# Designing a minibinder against an antibiotic biosynthesis monooxygenase

The target was an antibiotic biosynthesis monooxygenase: MSAFNVVRFRVKPGQEAAFVDAHRDLAPAWPGLRRFALVQTGASSFCLIGEWQDMASIAAARPAMGAQLDRFRALLEDLGGGLGVTDPVSGEAVLEVQQVSAPTGP

The starting minibinder was: SREDVELLERAFRRMGGYETPENLEEFARLDDAALAGVAREVADGLPADEFSEEERERVARLIEARVERFREARR

Modelled complex:
Amino acid sequence: MSAFNVVRFRVKPGQEAAFVDAHRDLAPAWPGLRRFALVQTGASSFCLIGEWQDMASIAAARPAMGAQLDRFRALLEDLGGGLGVTDPVSGEAVLEVQQVSAPTGP
Amino acid sequence: SREDVELLERAFRRMGGYETPENLEEFARLDDAALAGVAREVADGLPADEFSEEERERVARLIEARVERFREARR
């Protein structure tokens, strides 16, 4: 069953392109990472959504994710409420629906 | 302890991606060898100007100990 890791960020105004570029260099796949998307949810707000093989794969990647965060931490604003610069959640998918594109004819 | 909880919280905030120090669902999915390796990598990645050597060693032990207690509580 797939697992997902979702992290929300707020980026310092004017640093949005640098933030996106920092994730472009994240191209090397970590074991178990199937794909990810960096979603812009507001002018300076972003959400990283990763699809992983399983929860163990997310756990094993935590040290590498921390090191990656350090590379762009200076671009981030504190989210407040004791969160620091990230607001993460992760979990196993309890429902997955895949839509299959209809094949072109016979 | 409260001091242990606060230390783990500081460490995981520095890593930016763990839901809470008390929620070890992810780490509980690792086998023992992988857990030991990850706990060591987390501790070794903590900045020395923010965490003392003793604090870094304690983080590694606390991760493993808390995962073991979490596993024992599951059915």

All structures and changes in binding described here were predicted by computation, and none was observed in an experiment.

## R13V + E26D + E41R

R13V + E26D + E41R gave a predicted loss against the starting design, which served as the template, the best design so far. The binder lost a positive charge in helix 1, had an acid shortened in helix 2 and had a charge reversed in helix 3. Neither design could be placed reliably on the target, so contacts offered no explanation.

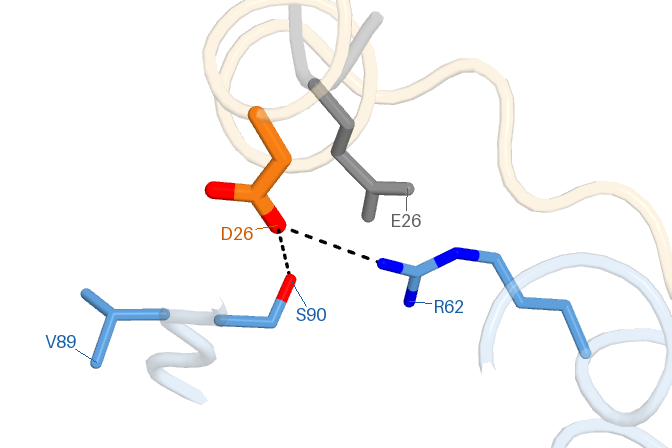
E26D with target Arg62, Val89 and Ser90, the old binder laid onto the new pose; in close-ups the old side chain is gray, the new one orange and target residues blue. Dashes in these pictures mark polar contacts in a single prediction; a bond that most other predictions lack is treated as absent in the text.

## E19T + E41Q

With E19T + E41Q, computed binding went down. Two binder glutamates, one in the loop after helix 1 and one in helix 3, became neutral polar residues. Removing these charges left the binding mode unresolved.

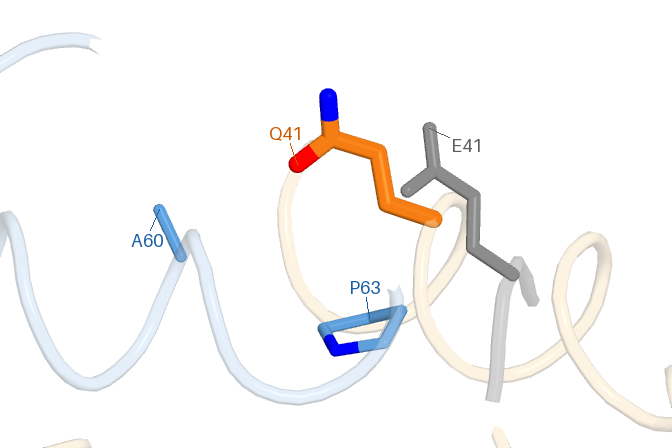
E41Q beside target Ala60 and Pro63.

## R14S

The R14S mutant was expected to be a weaker binder. A long, positive side chain in helix 1 gave way to a short, polar one. Binder Arg14 may have been useful, but there was no trustworthy complex to show how.

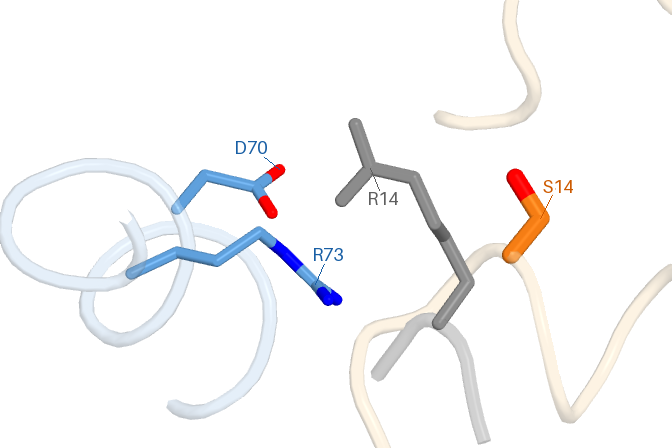
R14S with target Asp70 and Arg73.

## R14E + E19S

R14E + E19S brought a predicted loss. It reversed the charge at the same helix 1 position and removed an acid from the loop, and the binder's placement remained uncertain.

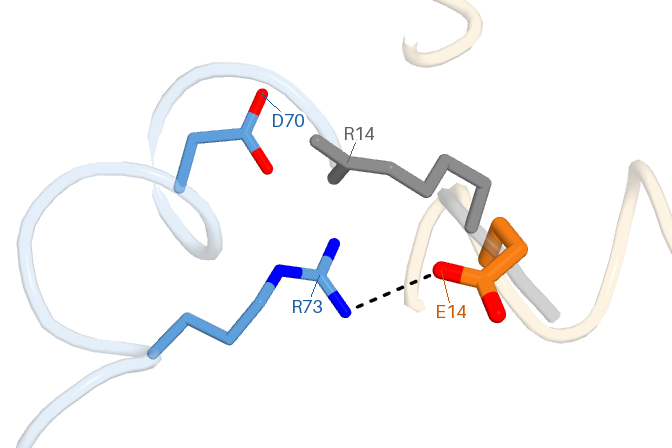
R14E with target Asp70 and Arg73.

## R13Y + R29L + E41M

Computed binding went down for R13Y + R29L + E41M. Each binder helix traded a charged residue for a more hydrophobic one, but the added nonpolar surface produced no well-defined interface.

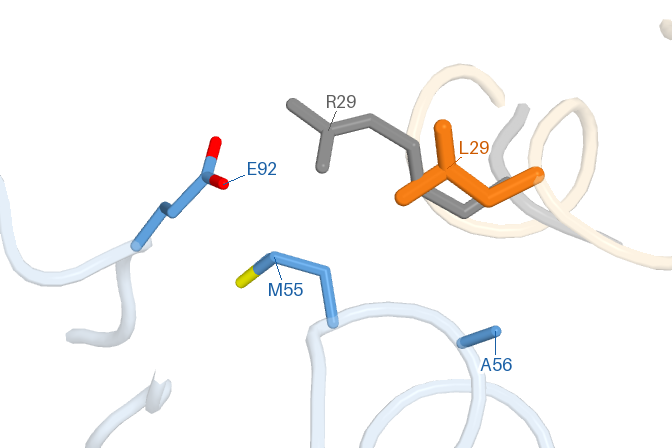
R29L near target Met55, Ala56 and Glu92.

## G17Q + Y18E

G17Q + Y18E was expected to bind more weakly than the template. In the binder's loop, a flexible glycine acquired a side chain and an aromatic residue became acidic. There were no dependable contacts to interpret.

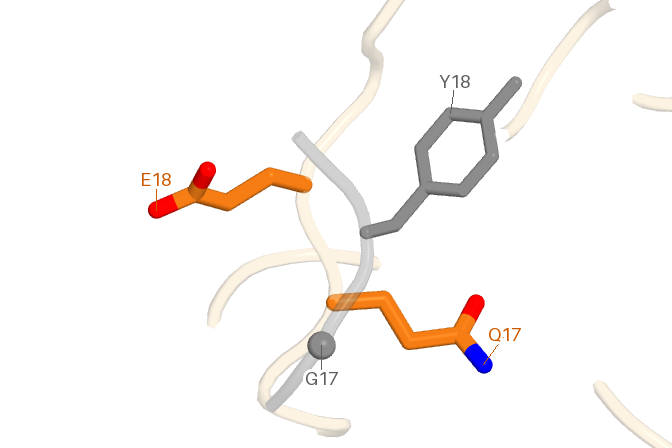
G17Q + Y18E, the old binder laid onto the new pose, with no target residue close enough to draw.

## E25K + F27Y

For E25K + F27Y, the result was a predicted loss. Both changes lay in binder helix 2, one reversing a charge and the other adding a hydroxyl to an aromatic ring. The binding mode was again unsettled, and the starting design remained the template.

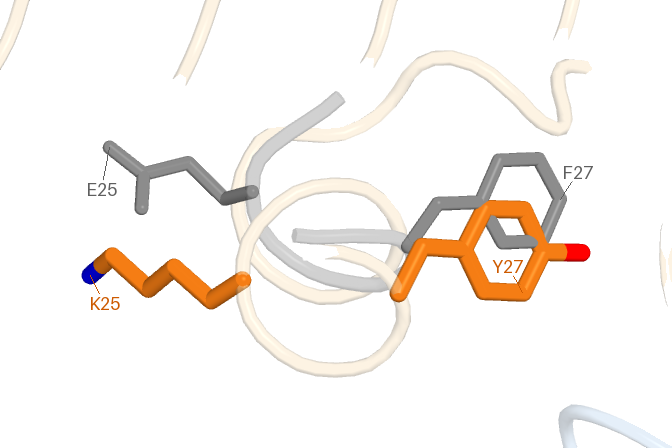
E25K + F27Y, the old binder laid onto the new pose, with no target residue near enough to show.

## Y18N

Y18N produced a large predicted gain and became the template. The binder now took up a well-defined position, with its loop residue Asn18 resting against target Val89 and hydrogen bonding to target Ser90.

Because it came alone, this change could take the credit. Asparagine is compact, and its amide can both donate and accept hydrogen bonds, so it plausibly fitted where a tyrosine ring was too bulky. Glutamate, longer and charged, had not helped here, although G17Q had accompanied it.

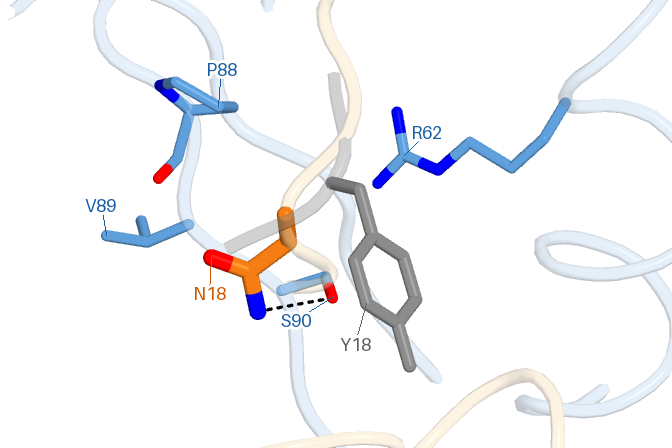
Y18N with target Arg62, Pro88, Val89 and Ser90.

## G17V + N23M + V42I

Computed binding went up with G17V + N23M + V42I, and all three changes entered the template. In the binder's loop, Gly17 had only grazed target Arg62 and Pro88, whereas Val17 packed against Arg62. In helix 2, Asn23 had lacked a consistent partner, whereas Met23 reached target Pro88. In helix 3, Ile42 lay against target Pro63 as valine had.

Binder Asn18 traded its packing on target Val89 for a hydrogen bond to the Pro88 backbone, and binder Glu25 met target Met55. Binder Met15 and Leu30 left target Arg62 and Ala60, respectively. Larger nonpolar side chains probably suited the proline rings and the hydrocarbon stem of arginine, but no single change could be credited.

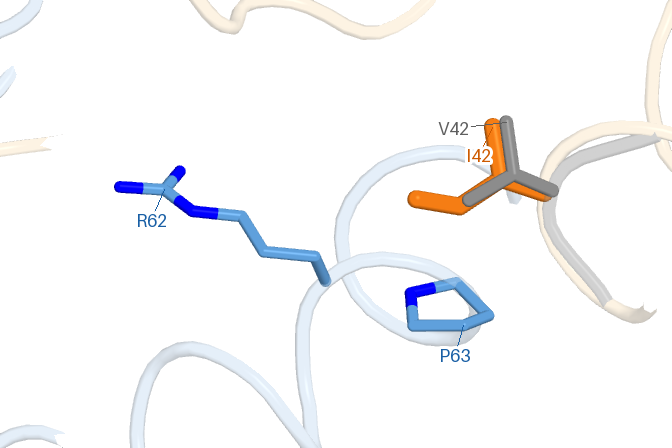
V42I beside target Arg62 and Pro63.

## E22F + M23N + E26D

E22F + M23N + E26D caused a large predicted loss, and the mutant could no longer be placed reliably. All three changes lay in binder helix 2. In the template, Glu22 had only brushed target Met55 and Ser90, and Met23 had rested on target Pro88. Glu26 had done much more, lying against target Met55, Ile58 and Ala59 while forming a salt bridge with Arg62 and a hydrogen bond to Ser90.

Aspartate keeps the charge but is one methylene shorter, so it may have failed to span those partners. The other two changes could also have contributed.

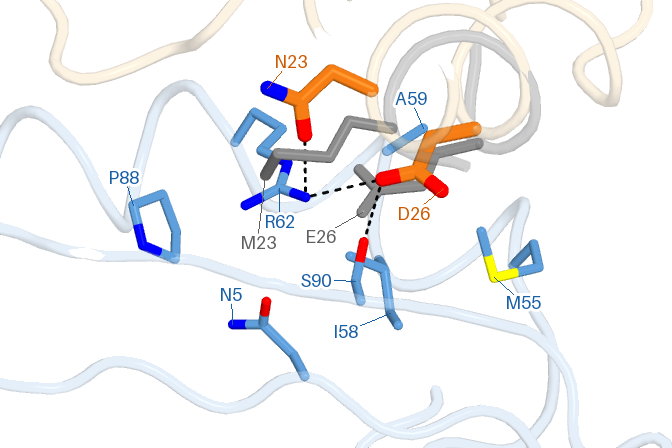
M23N + E26D amid target residues including Met55, Ile58, Ala59, Arg62, Pro88 and Ser90.

## E9R + E25R

The E9R + E25R mutant was expected to be a weaker binder. In helix 1, Glu9 had made no lasting contact, and Arg9 only skimmed target Gly82. In helix 2, Arg25 kept just a trace of the packing between Glu25 and target Met55.

Binder Asn18 and Met23 both let go of target Pro88, while binder Met15 regained target Arg62 and the binder's Gly16 backbone hydrogen bonded to target Thr86. These additions apparently did not make up for the losses.

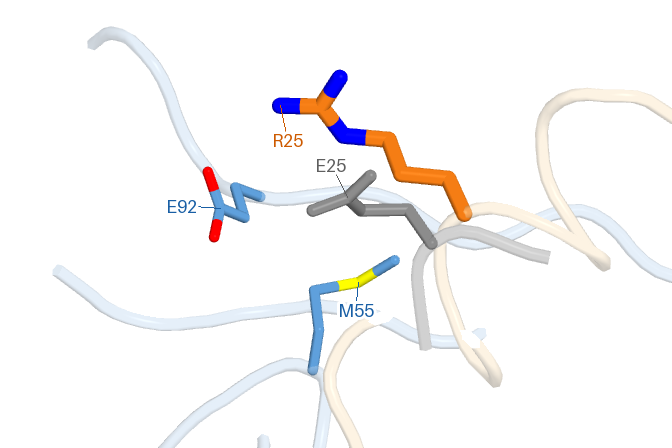
E25R with target Met55 and Glu92.

## R29A

R29A sent computed binding down. Arg29, in binder helix 2, had packed against target Met55 and Ala56 and formed a salt bridge with target Glu92. Alanine kept the packing but not the bridge, a plausible cost in this template. Binder Asn18 also lost its bond to target Pro88 and binder Glu25 left target Met55, although binder Val38 reached target Ala60.

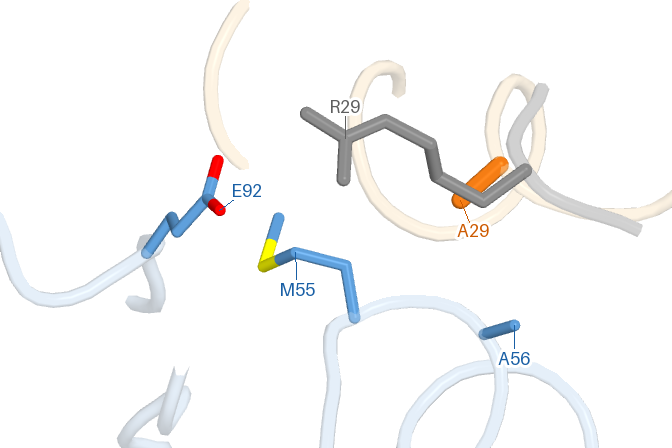
R29A with target Met55, Ala56 and Glu92.

## E22L + E26S

With E22L + E26S, computed binding went down sharply, and no reliable complex remained. Serine had neither the charge nor the length that binder Glu26 had used to engage target Arg62 and its neighbors. Both replacements of Glu26 had thus accompanied large predicted losses. Each mutant also made binder position 22 hydrophobic, so the cause was not isolated, but its richer contacts made Glu26 the likelier explanation.

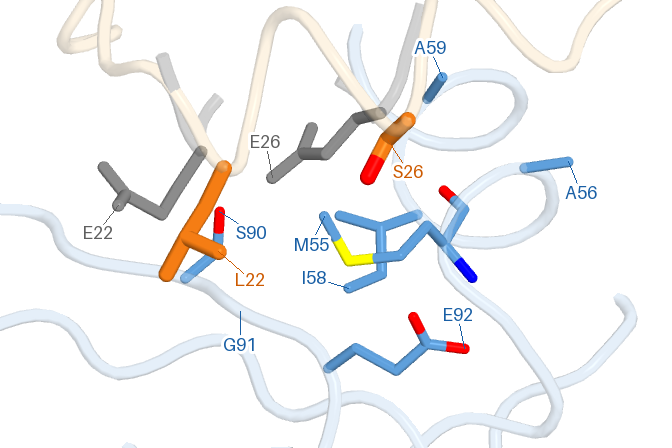
E22L + E26S, the mutant laid onto the earlier design's pose, with target Met55, Ala56, Ile58, Ala59, Ser90, Gly91 and Glu92.

## N18Y

N18Y was expected to be a far weaker binder. Restoring the original tyrosine removed the amide that had hydrogen bonded to the backbone of target Pro88, and the binder's position became uncertain again. The nonpolar residues adopted since Y18N evidently could not stand in for Asn18.

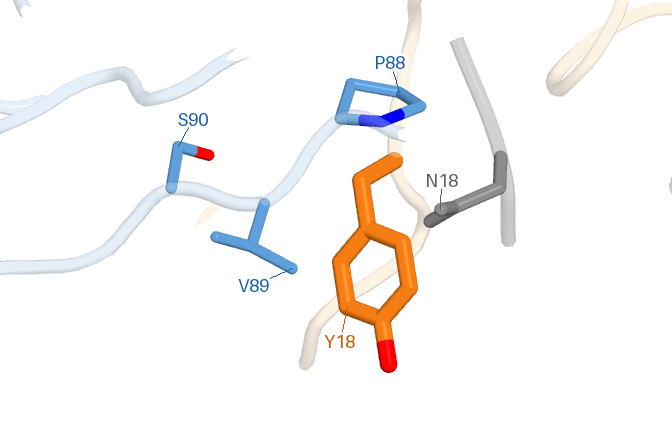
N18Y beside target Pro88, Val89 and Ser90.

## E25R + R29S

E25R + R29S led to a predicted loss. Binder position 25 gave up target Met55 for glancing contact with target Ser90 and Gly91. Binder Ser29 still lay against target Met55 and Ala56 and added a hydrogen bond to the Ala56 backbone, but the salt bridge to Glu92 was gone.

Binder Gly16, Glu26 and Val38 gained contacts with target Thr86, Arg62 and Ala60, respectively, while binder Asn18 and Phe27 lost theirs with target Pro88 and Ala59. New hydrogen bonds were no guarantee of a predicted gain.

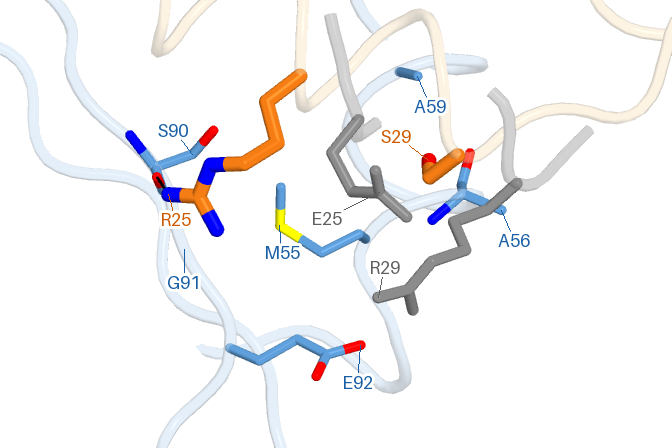
E25R + R29S with target Met55, Ala56, Ala59, Ser90, Gly91 and Glu92.

## E41A

Computed binding went down with E41A. Both glutamate and alanine at this helix 3 position touched target Pro63, so the local contacts did not explain the result. Farther away, binder Asn18 lost its bond to target Pro88, binder Gly16 bonded to target Thr86, and binder Met23 reached target Val89 and Ser90.

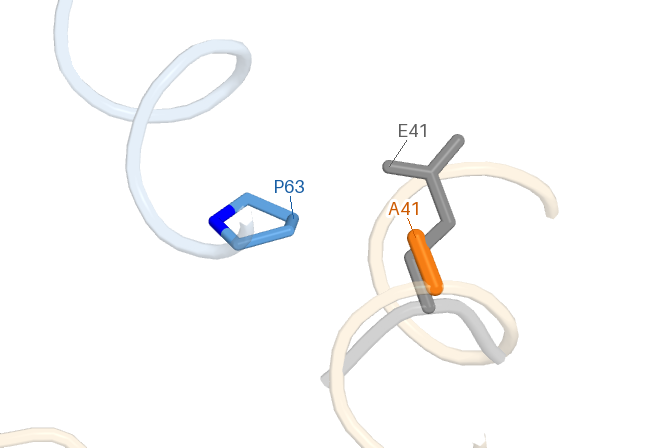
E41A beside target Pro63.

## E19L + R29A

E19L + R29A gave a predicted gain, and both changes joined the template. Neither glutamate nor leucine at binder loop position 19 contacted the target consistently. Binder Ala29 again kept target Met55 and Ala56 while giving up the Glu92 salt bridge.

Around the loop, binder Met15 packed against target Arg62, the binder's Gly16 backbone bonded to target Thr86, and binder Val17 reached target Pro88. Binder Asn18 and Met23 lost their contacts with Pro88, and binder Arg14 stopped packing against target Arg73.

R29A alone had been a predicted loss on the same template, so E19L made the difference. Its effect was presumably indirect, perhaps through the shape of the loop. The bond from binder Asn18 to target Pro88, absent from several rejected mutants, proved dispensable here.

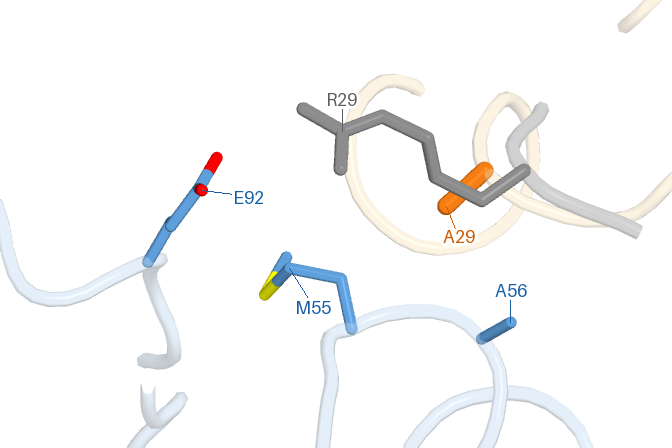
R29A near target Met55, Ala56 and Glu92.

## R13M

R13M resulted in a large predicted loss and left the binder without a dependable placement. Arg13, in binder helix 1, had hydrogen bonded to the backbone of target Gly82 and lain against target Leu83. Methionine can mimic arginine's nonpolar stem but not its charged, hydrogen-donating tip, which suggested that the tip mattered.

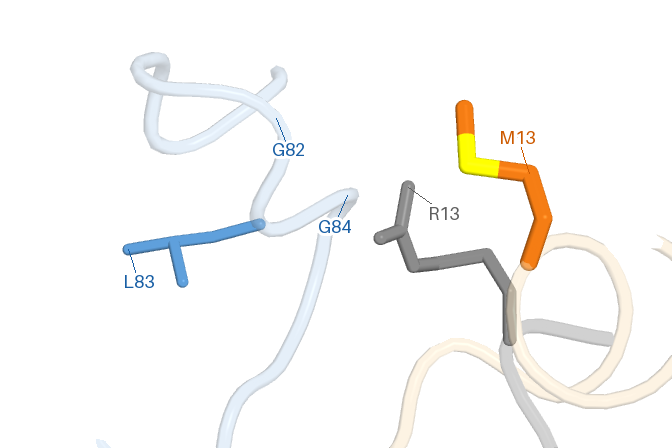
R13M, the mutant laid onto the earlier design's pose, with target Gly82, Leu83 and Gly84.

## G17V + Y18N + E19L + N23M + R29A + V42I

The best design overall carried these six changes, had a confidently modelled interface and was expected to be a far stronger binder than the start.

Its sequence was: SREDVELLERAFRRMGVNLTPEMLEEFAALDDAALAGVAREIADGLPADEFSEEERERVARLIEARVERFREARR

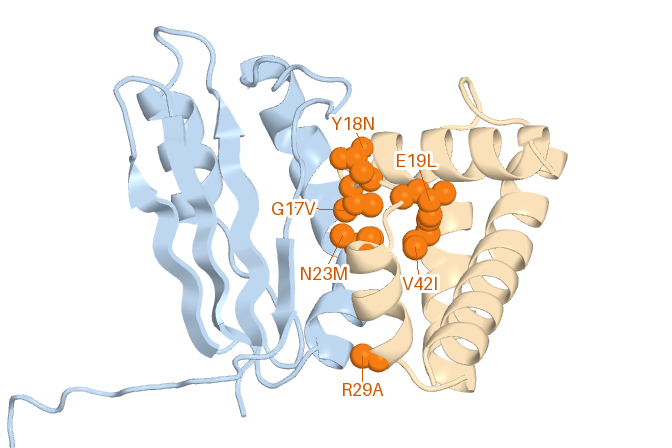
The whole final complex, with the target pale blue, the binder pale orange and side chains that differ from the start as orange spheres.

## What the predictions favored

Along the target's loop from Gly82 to Pro88, the predictions favored well-placed hydrogen bonding groups. The clearest cases were binder Arg13, bonded to the target's Gly82 backbone, and the compact binder Asn18, which in the final design bonded to target Asp87. Between them, the binder's Gly16 backbone bonded to target Thr86, and its nonpolar Met15 and Val17 rested on target Arg62, with Val17 also covering Pro88. Binder Arg14 formed a salt bridge with target Asp70 and a backbone hydrogen bond to target Arg73, despite that residue's like charge.

Along the target's helical surface, they favored a long acid amid nonpolar packing. Binder Glu26 linked target Arg62 and Ser90, while binder Phe27, Ala29 and Leu30 together covered target Met55, Ala56, Ala59, Ala60 and Arg62. Binder Val38, Glu41 and Ile42 gathered around target Pro63. Leucine was favored at binder position 19, at least alongside Ala29, even without a steady contact.

In the binder, the predictions argued most clearly against tyrosine at position 18 and methionine at 13, and less strongly against trimming Arg14 or Glu41. Shortening Glu26, making position 22 hydrophobic and placing a positive charge at 25 also looked unfavorable, although those changes were only tried in combination.